Scientist: What is the starting design, and how does it sit on the target?

The target, acyloxyacyl hydrolase from Gammaproteobacteria: MTHAVKLSIASGIVLAGCMNSMLALAAEDMLDLRVGRLDLSGPGSTMAQVEYRSGVDWAGLRPQLGLFTTNKNAVHLYAGLAYPLRVTNRWSLTPSASIGYYDNGNDIDLGHDIEFYTRLDVSYRINDAVQFAVGIAHISNADLGEHNPGAEAAYLGFTFDL

The starting minibinder, 93 residues: SFLIDSLKLIQFIVKQLIVITKERLKAAQKKADKGDPEVKKEIKKLQNKLEGLITVNKILTKVIEKLEKMEDAGESEEDMEKALVKMFFEVIA

Predicted starting complex, target first:
Amino acid sequence: MTHAVKLSIASGIVLAGCMNSMLALAAEDMLDLRVGRLDLSGPGSTMAQVEYRSGVDWAGLRPQLGLFTTNKNAVHLYAGLAYPLRVTNRWSLTPSASIGYYDNGNDIDLGHDIEFYTRLDVSYRINDAVQFAVGIAHISNADLGEHNPGAEAAYLGFTFDL
Amino acid sequence: SFLIDSLKLIQFIVKQLIVITKERLKAAQKKADKGDPEVKKEIKKLQNKLEGLITVNKILTKVIEKLEKMEDAGESEEDMEKALVKMFFEVIA
């Protein structure tokens, strides 16, 4: 069986099973687990985040679905697109943008229940299946509300190929 | 604290991923009769995944133990967060 036949079976099954990451940017489904801090400019809160990023690759864009919570009972459920950029064989840079529902609880009031969540992650691949990651983010309602205070977050954690 | 509880939840998820990966590896090994290159590549990928997950679990154990010691000594959550950041970058170096 030649490489040309392998490429002709451009079904998700063959690609998911045969990708050995030779310069191919993450085609696997991924799980991101993060801890960090929301509202860096203010009193702040401790944040935890879980995110699934699909192995679907649409011109480099990867769908993602995630949720963060804080120790002040904020909850943000969001969905969006990530654009993973493999800078070296170990380092990646991943900008992403998402839209979601934010319930502030006792945390910062962001002025609207619908919030945009834009992020930039830098990650270091420990091995074929695990990365260390750090990132920064901005969350705001983009003037959908009468008030749009916005907040910044920073976090660290791991990314796992599923 | 919220930080420690969140890290313990992350560790629980990592432990479940280890269990699942071991099950997948066992199933793949049962199918490896004749040295089919595709099966051998899958086994190697699963072995690498397992090694990485075990490494992360060990890191989380050390981090959680350090933070629990700090909490027991009355240190603030802010100081525990700073220690977490320091430990995280020390592991990468």

Colleague: All structures and outcomes here are computed, and none is measured. Three helices lie against a largely hydrophobic face of the target's strands. In helix 1, Phe2 rests around target Thr46 to Ala48. In helix 2, Lys49 hydrogen-bonds to the backbone at the target's C-terminus. In helix 3, Phe88 lies against target Phe132, Val134 and Leu156 to Phe158.

Scientist: Is the variant with lysine 49 to isoleucine, glutamate 77 to tyrosine and phenylalanine 88 to tryptophan a stronger binder than the start?

Colleague: No, it is predicted to be far weaker. Ile49 cannot make lysine's hydrogen bonds to target Asp161 and Leu162, and Trp88 loses target Val134. Tyr77 keeps the bond to target Thr46. The mutations come together, so none can be singled out.

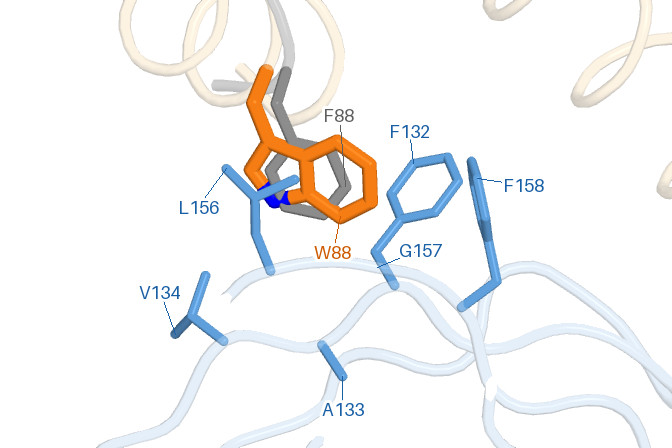
Phenylalanine 88 to tryptophan near target Phe132 and Phe158, with the old side chain gray, the new orange and target residues blue. Each close-up shows one of several predicted models, with close polar atoms joined by dashes; the text counts only contacts that most of the models share.

Scientist: Do arginine 24 to asparagine, glutamate 38 to glutamine and leucine 84 to methionine strengthen or weaken the complex?

Colleague: Neither, in the prediction, so the start remains the running best. Binder positions 24 and 38 have little or no contact to lose. Met84 trades target Leu156 for Val35, one hydrophobic partner for another.

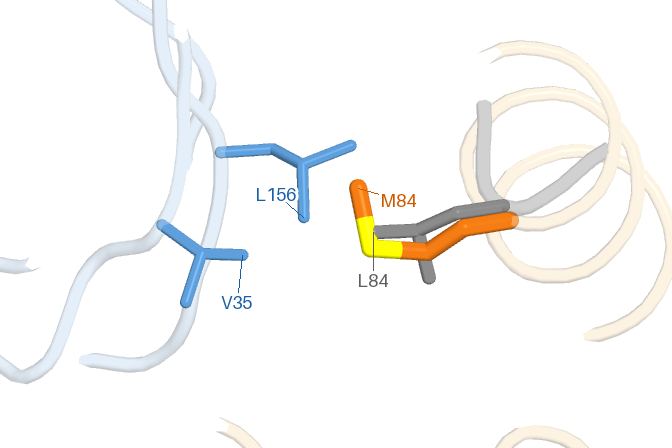
Leucine 84 to methionine with target Val35 and Leu156.

Scientist: Gain, loss or no change from leucine 7 to phenylalanine, leucine 17 to phenylalanine and phenylalanine 89 to tyrosine?

Colleague: A large predicted loss. Phe7 still meets target Val35, but Phe17 leaves target Phe160 for Met19, Leu23, Leu31 and Leu162. Tyr89 loses target Val134, perhaps because a hydroxyl suits that nonpolar surface poorly.

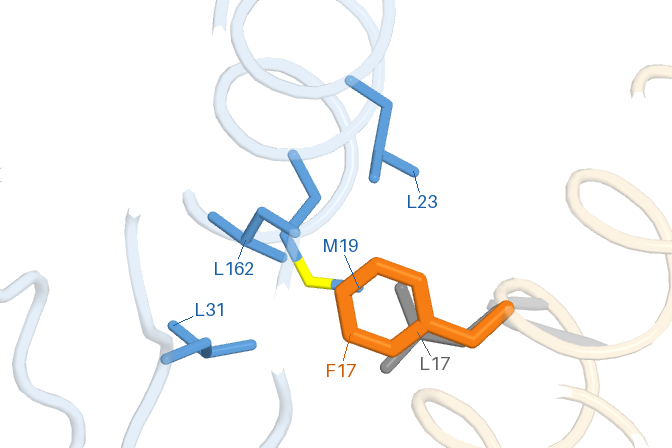
Leucine 17 to phenylalanine with target Met19, Leu23, Leu31 and Leu162.

Scientist: What do isoleucine 10 to methionine, valine 63 to threonine and glutamate 81 to glutamine do to the complex?

Colleague: They strengthen it in the model, and all are carried into the new running best. The longer Met10 keeps target Leu33 and reaches Arg34. Gln81 replaces a salt bridge to target Arg37 with a hydrogen bond and still bonds to Thr46. Thr63 stays off the interface, while the binder's Phe89 adds target Phe132 and Leu156. The credit belongs to the set.

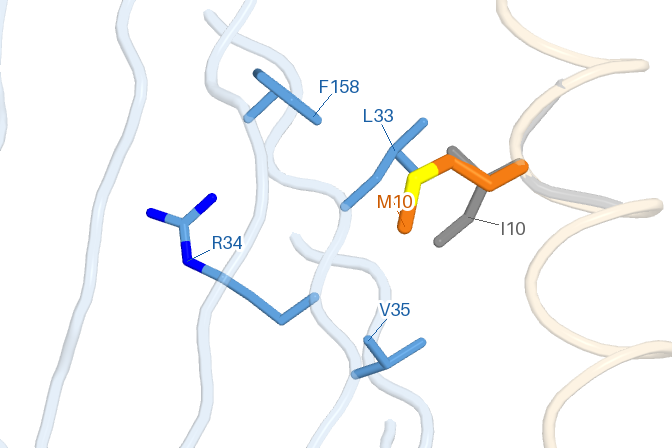
Isoleucine 10 to methionine with target Leu33, Arg34 and Val35.

Scientist: Might phenylalanine 2 to proline, lysine 45 to arginine and glutamate 78 to arginine make a weaker binder?

Colleague: Yes, it is predicted to be weaker. Of the broad target patch under the phenyl ring, the small Pro2 keeps only Thr46 and Asn71. Arg45 hardly reaches the target. Arg78 puts positive charge beside target Arg37, and the binder's Gln81 loses its hydrogen bonds.

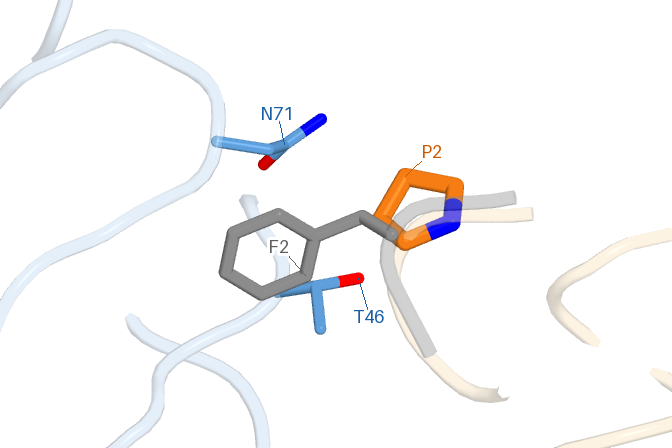
Phenylalanine 2 to proline with target Thr46 and Asn71.

Scientist: Does the trial with leucine 3 to isoleucine, serine 6 to aspartate and isoleucine 54 to leucine beat the running best?

Colleague: No, predicted binding is equivalent. Ile3 loosens from target Thr46, Asp6 settles against target Ala48, and Leu54 makes no lasting contact. The binder's Phe2 loses part of its patch, but gains elsewhere along helix 1 may compensate.

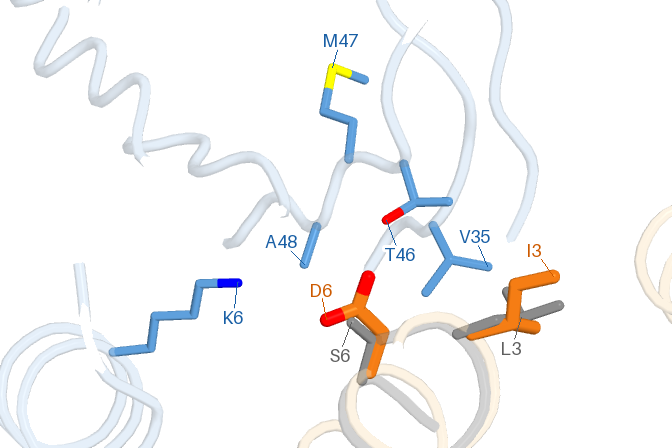
Serine 6 to aspartate and leucine 3 to isoleucine near target Val35, Thr46 and Ala48.

Scientist: Do leucine 53 to methionine, phenylalanine 88 to valine and phenylalanine 89 to tyrosine strengthen or weaken it?

Colleague: They weaken the modelled complex. Met53 keeps target Phe160, but Val88 retains only target Phe132, losing Leu156 to Phe158, and Tyr89 again drops out of contact. Helix 3 probably covers too little of the hydrophobic face.

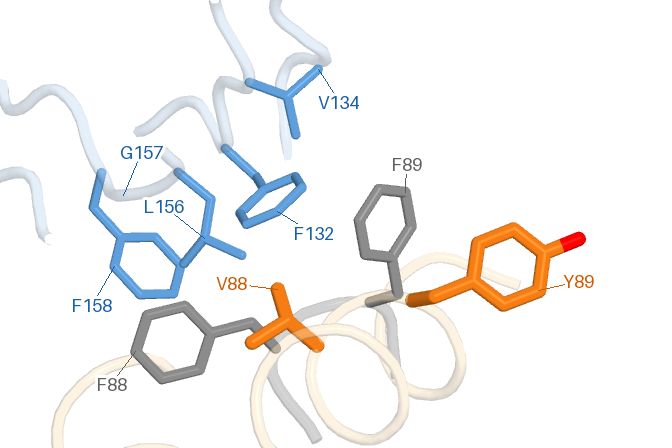
Phenylalanine 88 to valine and phenylalanine 89 to tyrosine near target Phe132, Leu156 and Phe158.

Scientist: Gain, loss or no change from phenylalanine 2 to leucine, leucine 17 to lysine and phenylalanine 88 to asparagine?

Colleague: A large predicted loss, with no reliable placement of the binder, so the new contacts are unknown. Plausibly it is too much to remove both rings and put a charge where leucine meets target Phe160.

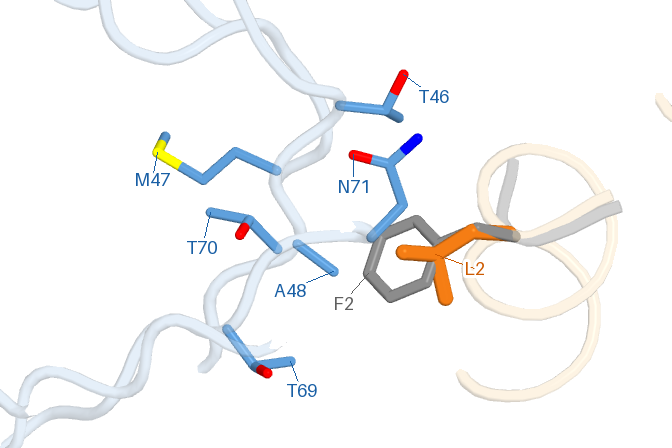
Phenylalanine 2 to leucine, laid onto the earlier pose, near target Thr46, Met47 and Ala48.

Scientist: What do phenylalanine 2 to tryptophan, methionine 10 to isoleucine and leucine 53 to phenylalanine do?

Colleague: Nothing notable to predicted strength. Trp2 covers the same patch as phenylalanine, suggesting either ring fits. Ile10 gives up target Arg34, while Phe53 keeps target Phe160 and adds Val130. The running best stays as it is.

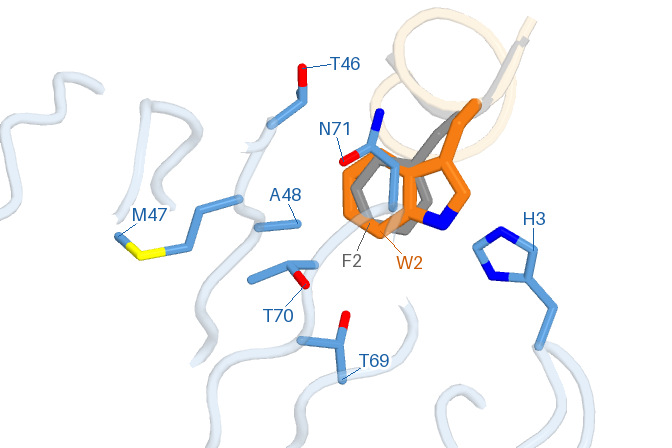
Phenylalanine 2 to tryptophan near target Thr46, Ala48 and Asn71.

Scientist: I wonder whether leucine 53 to glutamine, glutamate 78 to arginine and isoleucine 92 to leucine weaken binding.

Colleague: The prediction is stronger, in fact, and this becomes the running best with all of them kept. Gln53 still lies on target Phe160, Leu92 still meets target Tyr124 and Phe132, and the binder's Val91 gains target Phe158. Arg78 again sits near the like charge of target Arg37, so that need not be ruinous. These small contact changes don't really explain the gain.

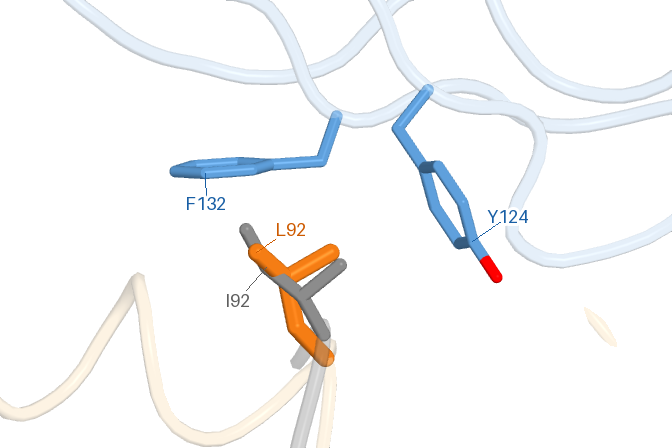
Isoleucine 92 to leucine with target Tyr124 and Phe132.

Scientist: Is the variant with serine 6 to tryptophan, glutamine 53 to phenylalanine and phenylalanine 89 to isoleucine stronger?

Colleague: No, weaker by prediction, despite added contacts. Where serine only grazes the target, Trp6 spreads over Arg34, Val35 and Ala48 to Val50, and Phe53 adds target Ala129 and Val130. But Ile89 loses target Val134 and Leu156, and the binder's Leu7 loses target Val35. Those losses may matter more.

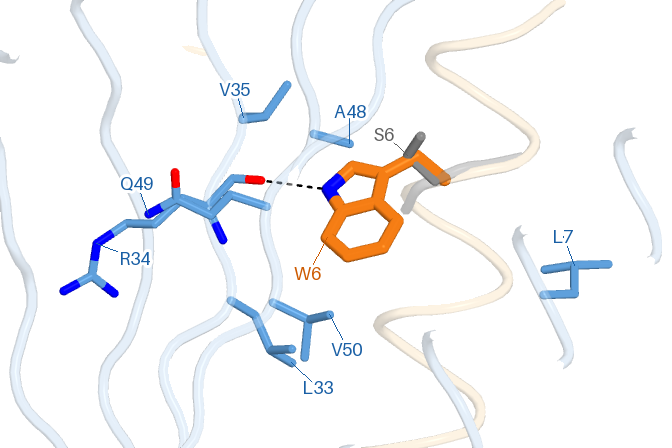
Serine 6 to tryptophan near target Arg34, Val35 and Val50.

Scientist: Do asparagine 48 to serine, valine 91 to proline and leucine 92 to methionine strengthen or weaken the complex?

Colleague: Neither, as modelled. Ser48 keeps the bond to target Asn127, which uses the binder's backbone. Pro91 loses valine's hydrophobic contacts, but Met92 trades target Tyr124 for Ile126, one of valine's partners. Proline may be tolerable so near the helix's end.

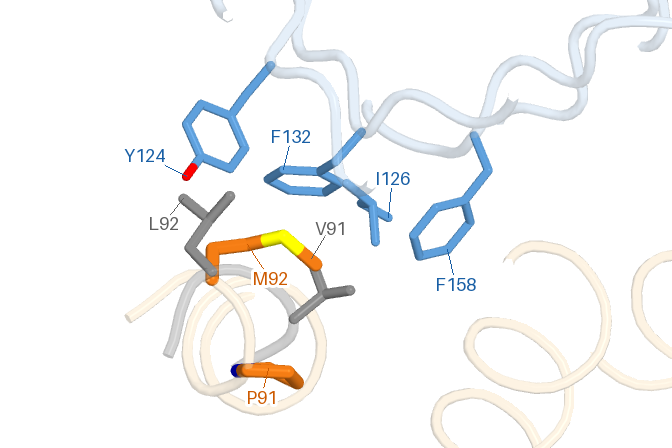
Leucine 92 to methionine and valine 91 to proline near target Ile126 and Phe132.

Scientist: Gain, loss or no change from serine 6 to alanine, lysine 49 to alanine and phenylalanine 88 to isoleucine?

Colleague: A predicted loss. Ala6 stays peripheral, and Ala49 loses target Asp161 and the hydrogen bond to Leu162. Ile88, like valine, touches only target Phe132, suggesting that a branched side chain cannot span the ring's site.

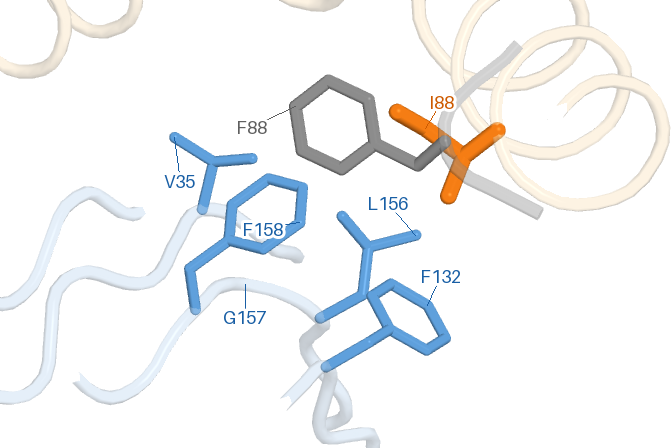
Phenylalanine 88 to isoleucine near target Phe132, Leu156 and Phe158.

Scientist: What do lysine 49 to isoleucine, glycine 52 to asparagine and valine 85 to tryptophan do?

Colleague: They greatly weaken the predicted complex, and the binder shifts. Asn52 bonds to target Asn127, and Trp85 extends beyond target Leu156 to Val134, Ala154 and Tyr155. However, binder positions 24 and 49 lose their bonds to target Leu162, Asn48 loses target Asn127, and Gln53 leaves target Phe160. The added bulk may push the binder out of place.

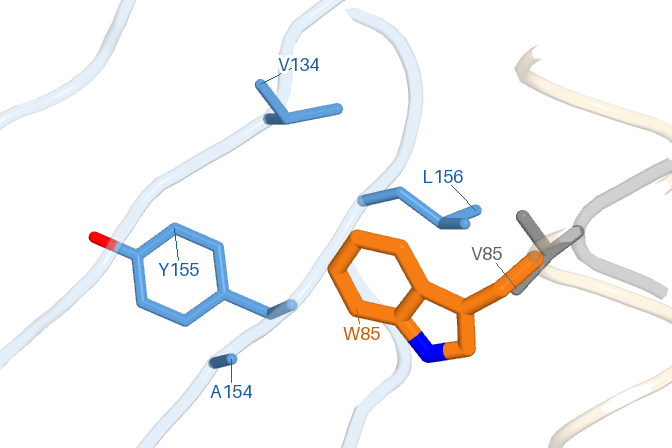
Valine 85 to tryptophan with target Val134, Ala154, Tyr155 and Leu156.

Scientist: Might leucine 17 to isoleucine, isoleucine 20 to methionine and lysine 49 to tyrosine make a weaker binder?

Colleague: Not weaker, just equivalent in the prediction. Ile17 keeps target Phe160 and Leu162, and Met20 picks up target Cys18. Tyr49 loses lysine's hydrogen bond but lies against target Asp128, Ala129 and Asp161, so that bond appears replaceable.

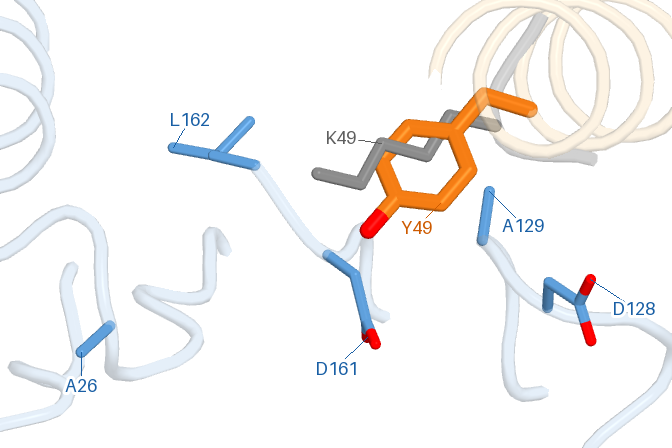
Lysine 49 to tyrosine near target Asp128, Ala129 and Asp161.

Scientist: Does the trial with glycine 52 to phenylalanine, glutamate 77 to histidine and phenylalanine 89 to methionine give a stronger binder?

Colleague: No, a far weaker one is predicted, and its position is too uncertain to read contacts from. Gly52 sits close to target Asn127 and Val130, where a ring may not fit. The bond from Glu77 to target Thr46 and the packing of Phe89 are also at stake.

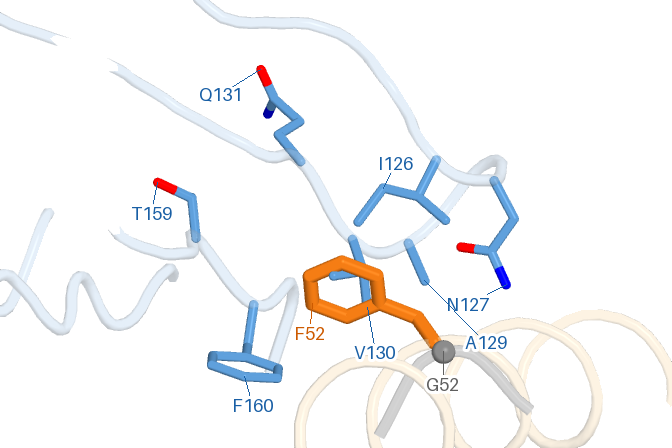
Glycine 52 to phenylalanine, laid onto the earlier pose, near target Asn127 and Val130.

Scientist: Do serine 6 to glutamine, isoleucine 20 to threonine and glutamine 81 to methionine strengthen or weaken it?

Colleague: Neither, by prediction. Gln6 meets target Ala48, and Thr20 stays clear of the target. Met81 gives up hydrogen bonds to target Arg37 and Thr46 and rests on Gly36, so those bonds seem dispensable here.

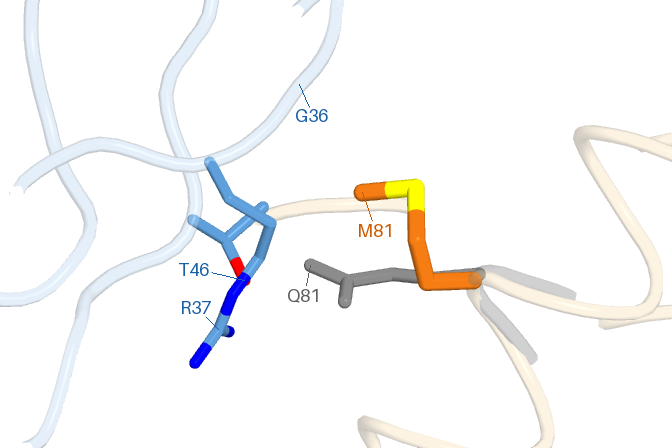
Glutamine 81 to methionine with target Gly36, Arg37 and Thr46.

Scientist: Gain, loss or no change from isoleucine 13 to asparagine, leucine 17 to tyrosine and asparagine 48 to methionine?

Colleague: A predicted loss. The binder's polar Asn13 leaves target Leu33 for target Ile13. Tyr17 abandons target Phe160, as phenylalanine does, which hints that rings fit poorly there. Met48 keeps the backbone bond to target Asn127.

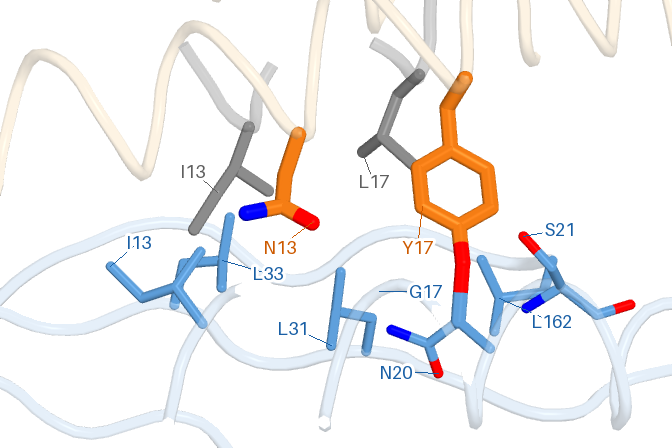
Leucine 17 to tyrosine and isoleucine 13 to asparagine near target Leu31, Leu33 and Leu162.

Scientist: Which design is best overall?

Colleague: The one carrying isoleucine 10 to methionine, leucine 53 to glutamine, valine 63 to threonine, glutamate 78 to arginine, glutamine 81 in place of glutamate, and isoleucine 92 to leucine. It is predicted to bind far better than the start, with a confidently modelled interface.

Its sequence: SFLIDSLKLMQFIVKQLIVITKERLKAAQKKADKGDPEVKKEIKKLQNKLEGQITVNKILTKTIEKLEKMEDAGESERDMQKALVKMFFEVLA

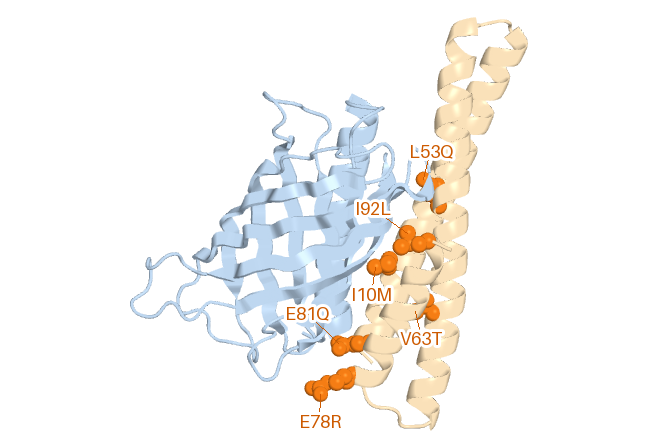
The whole final complex, with the target pale blue, the binder pale orange and side chains that differ from the start as orange spheres.

Scientist: So what does this target want from a binder?

Colleague: The predictions favor hydrophobic side chains fitted to its strands, though every inference rests on grouped mutations. They favor phenylalanine at binder positions 88 and 89, over target Phe132, Val134, Leu156 and Phe158, and phenylalanine or tryptophan at 2, by target Thr46 to Ala48. Position 17 suits leucine or isoleucine against target Phe160, and 10 and 13 suit nonpolar residues on target Leu33. Position 49 suits lysine or tyrosine, long enough to reach target Asp161, while 6, 20, 48 and 81 look more tolerant.

They disfavor replacing Phe88 or Phe89, shrinking positions 2 or 49, putting a ring or charge at 17, and enlarging Gly52. Extra contacts from a bulky residue do not by themselves improve predicted binding.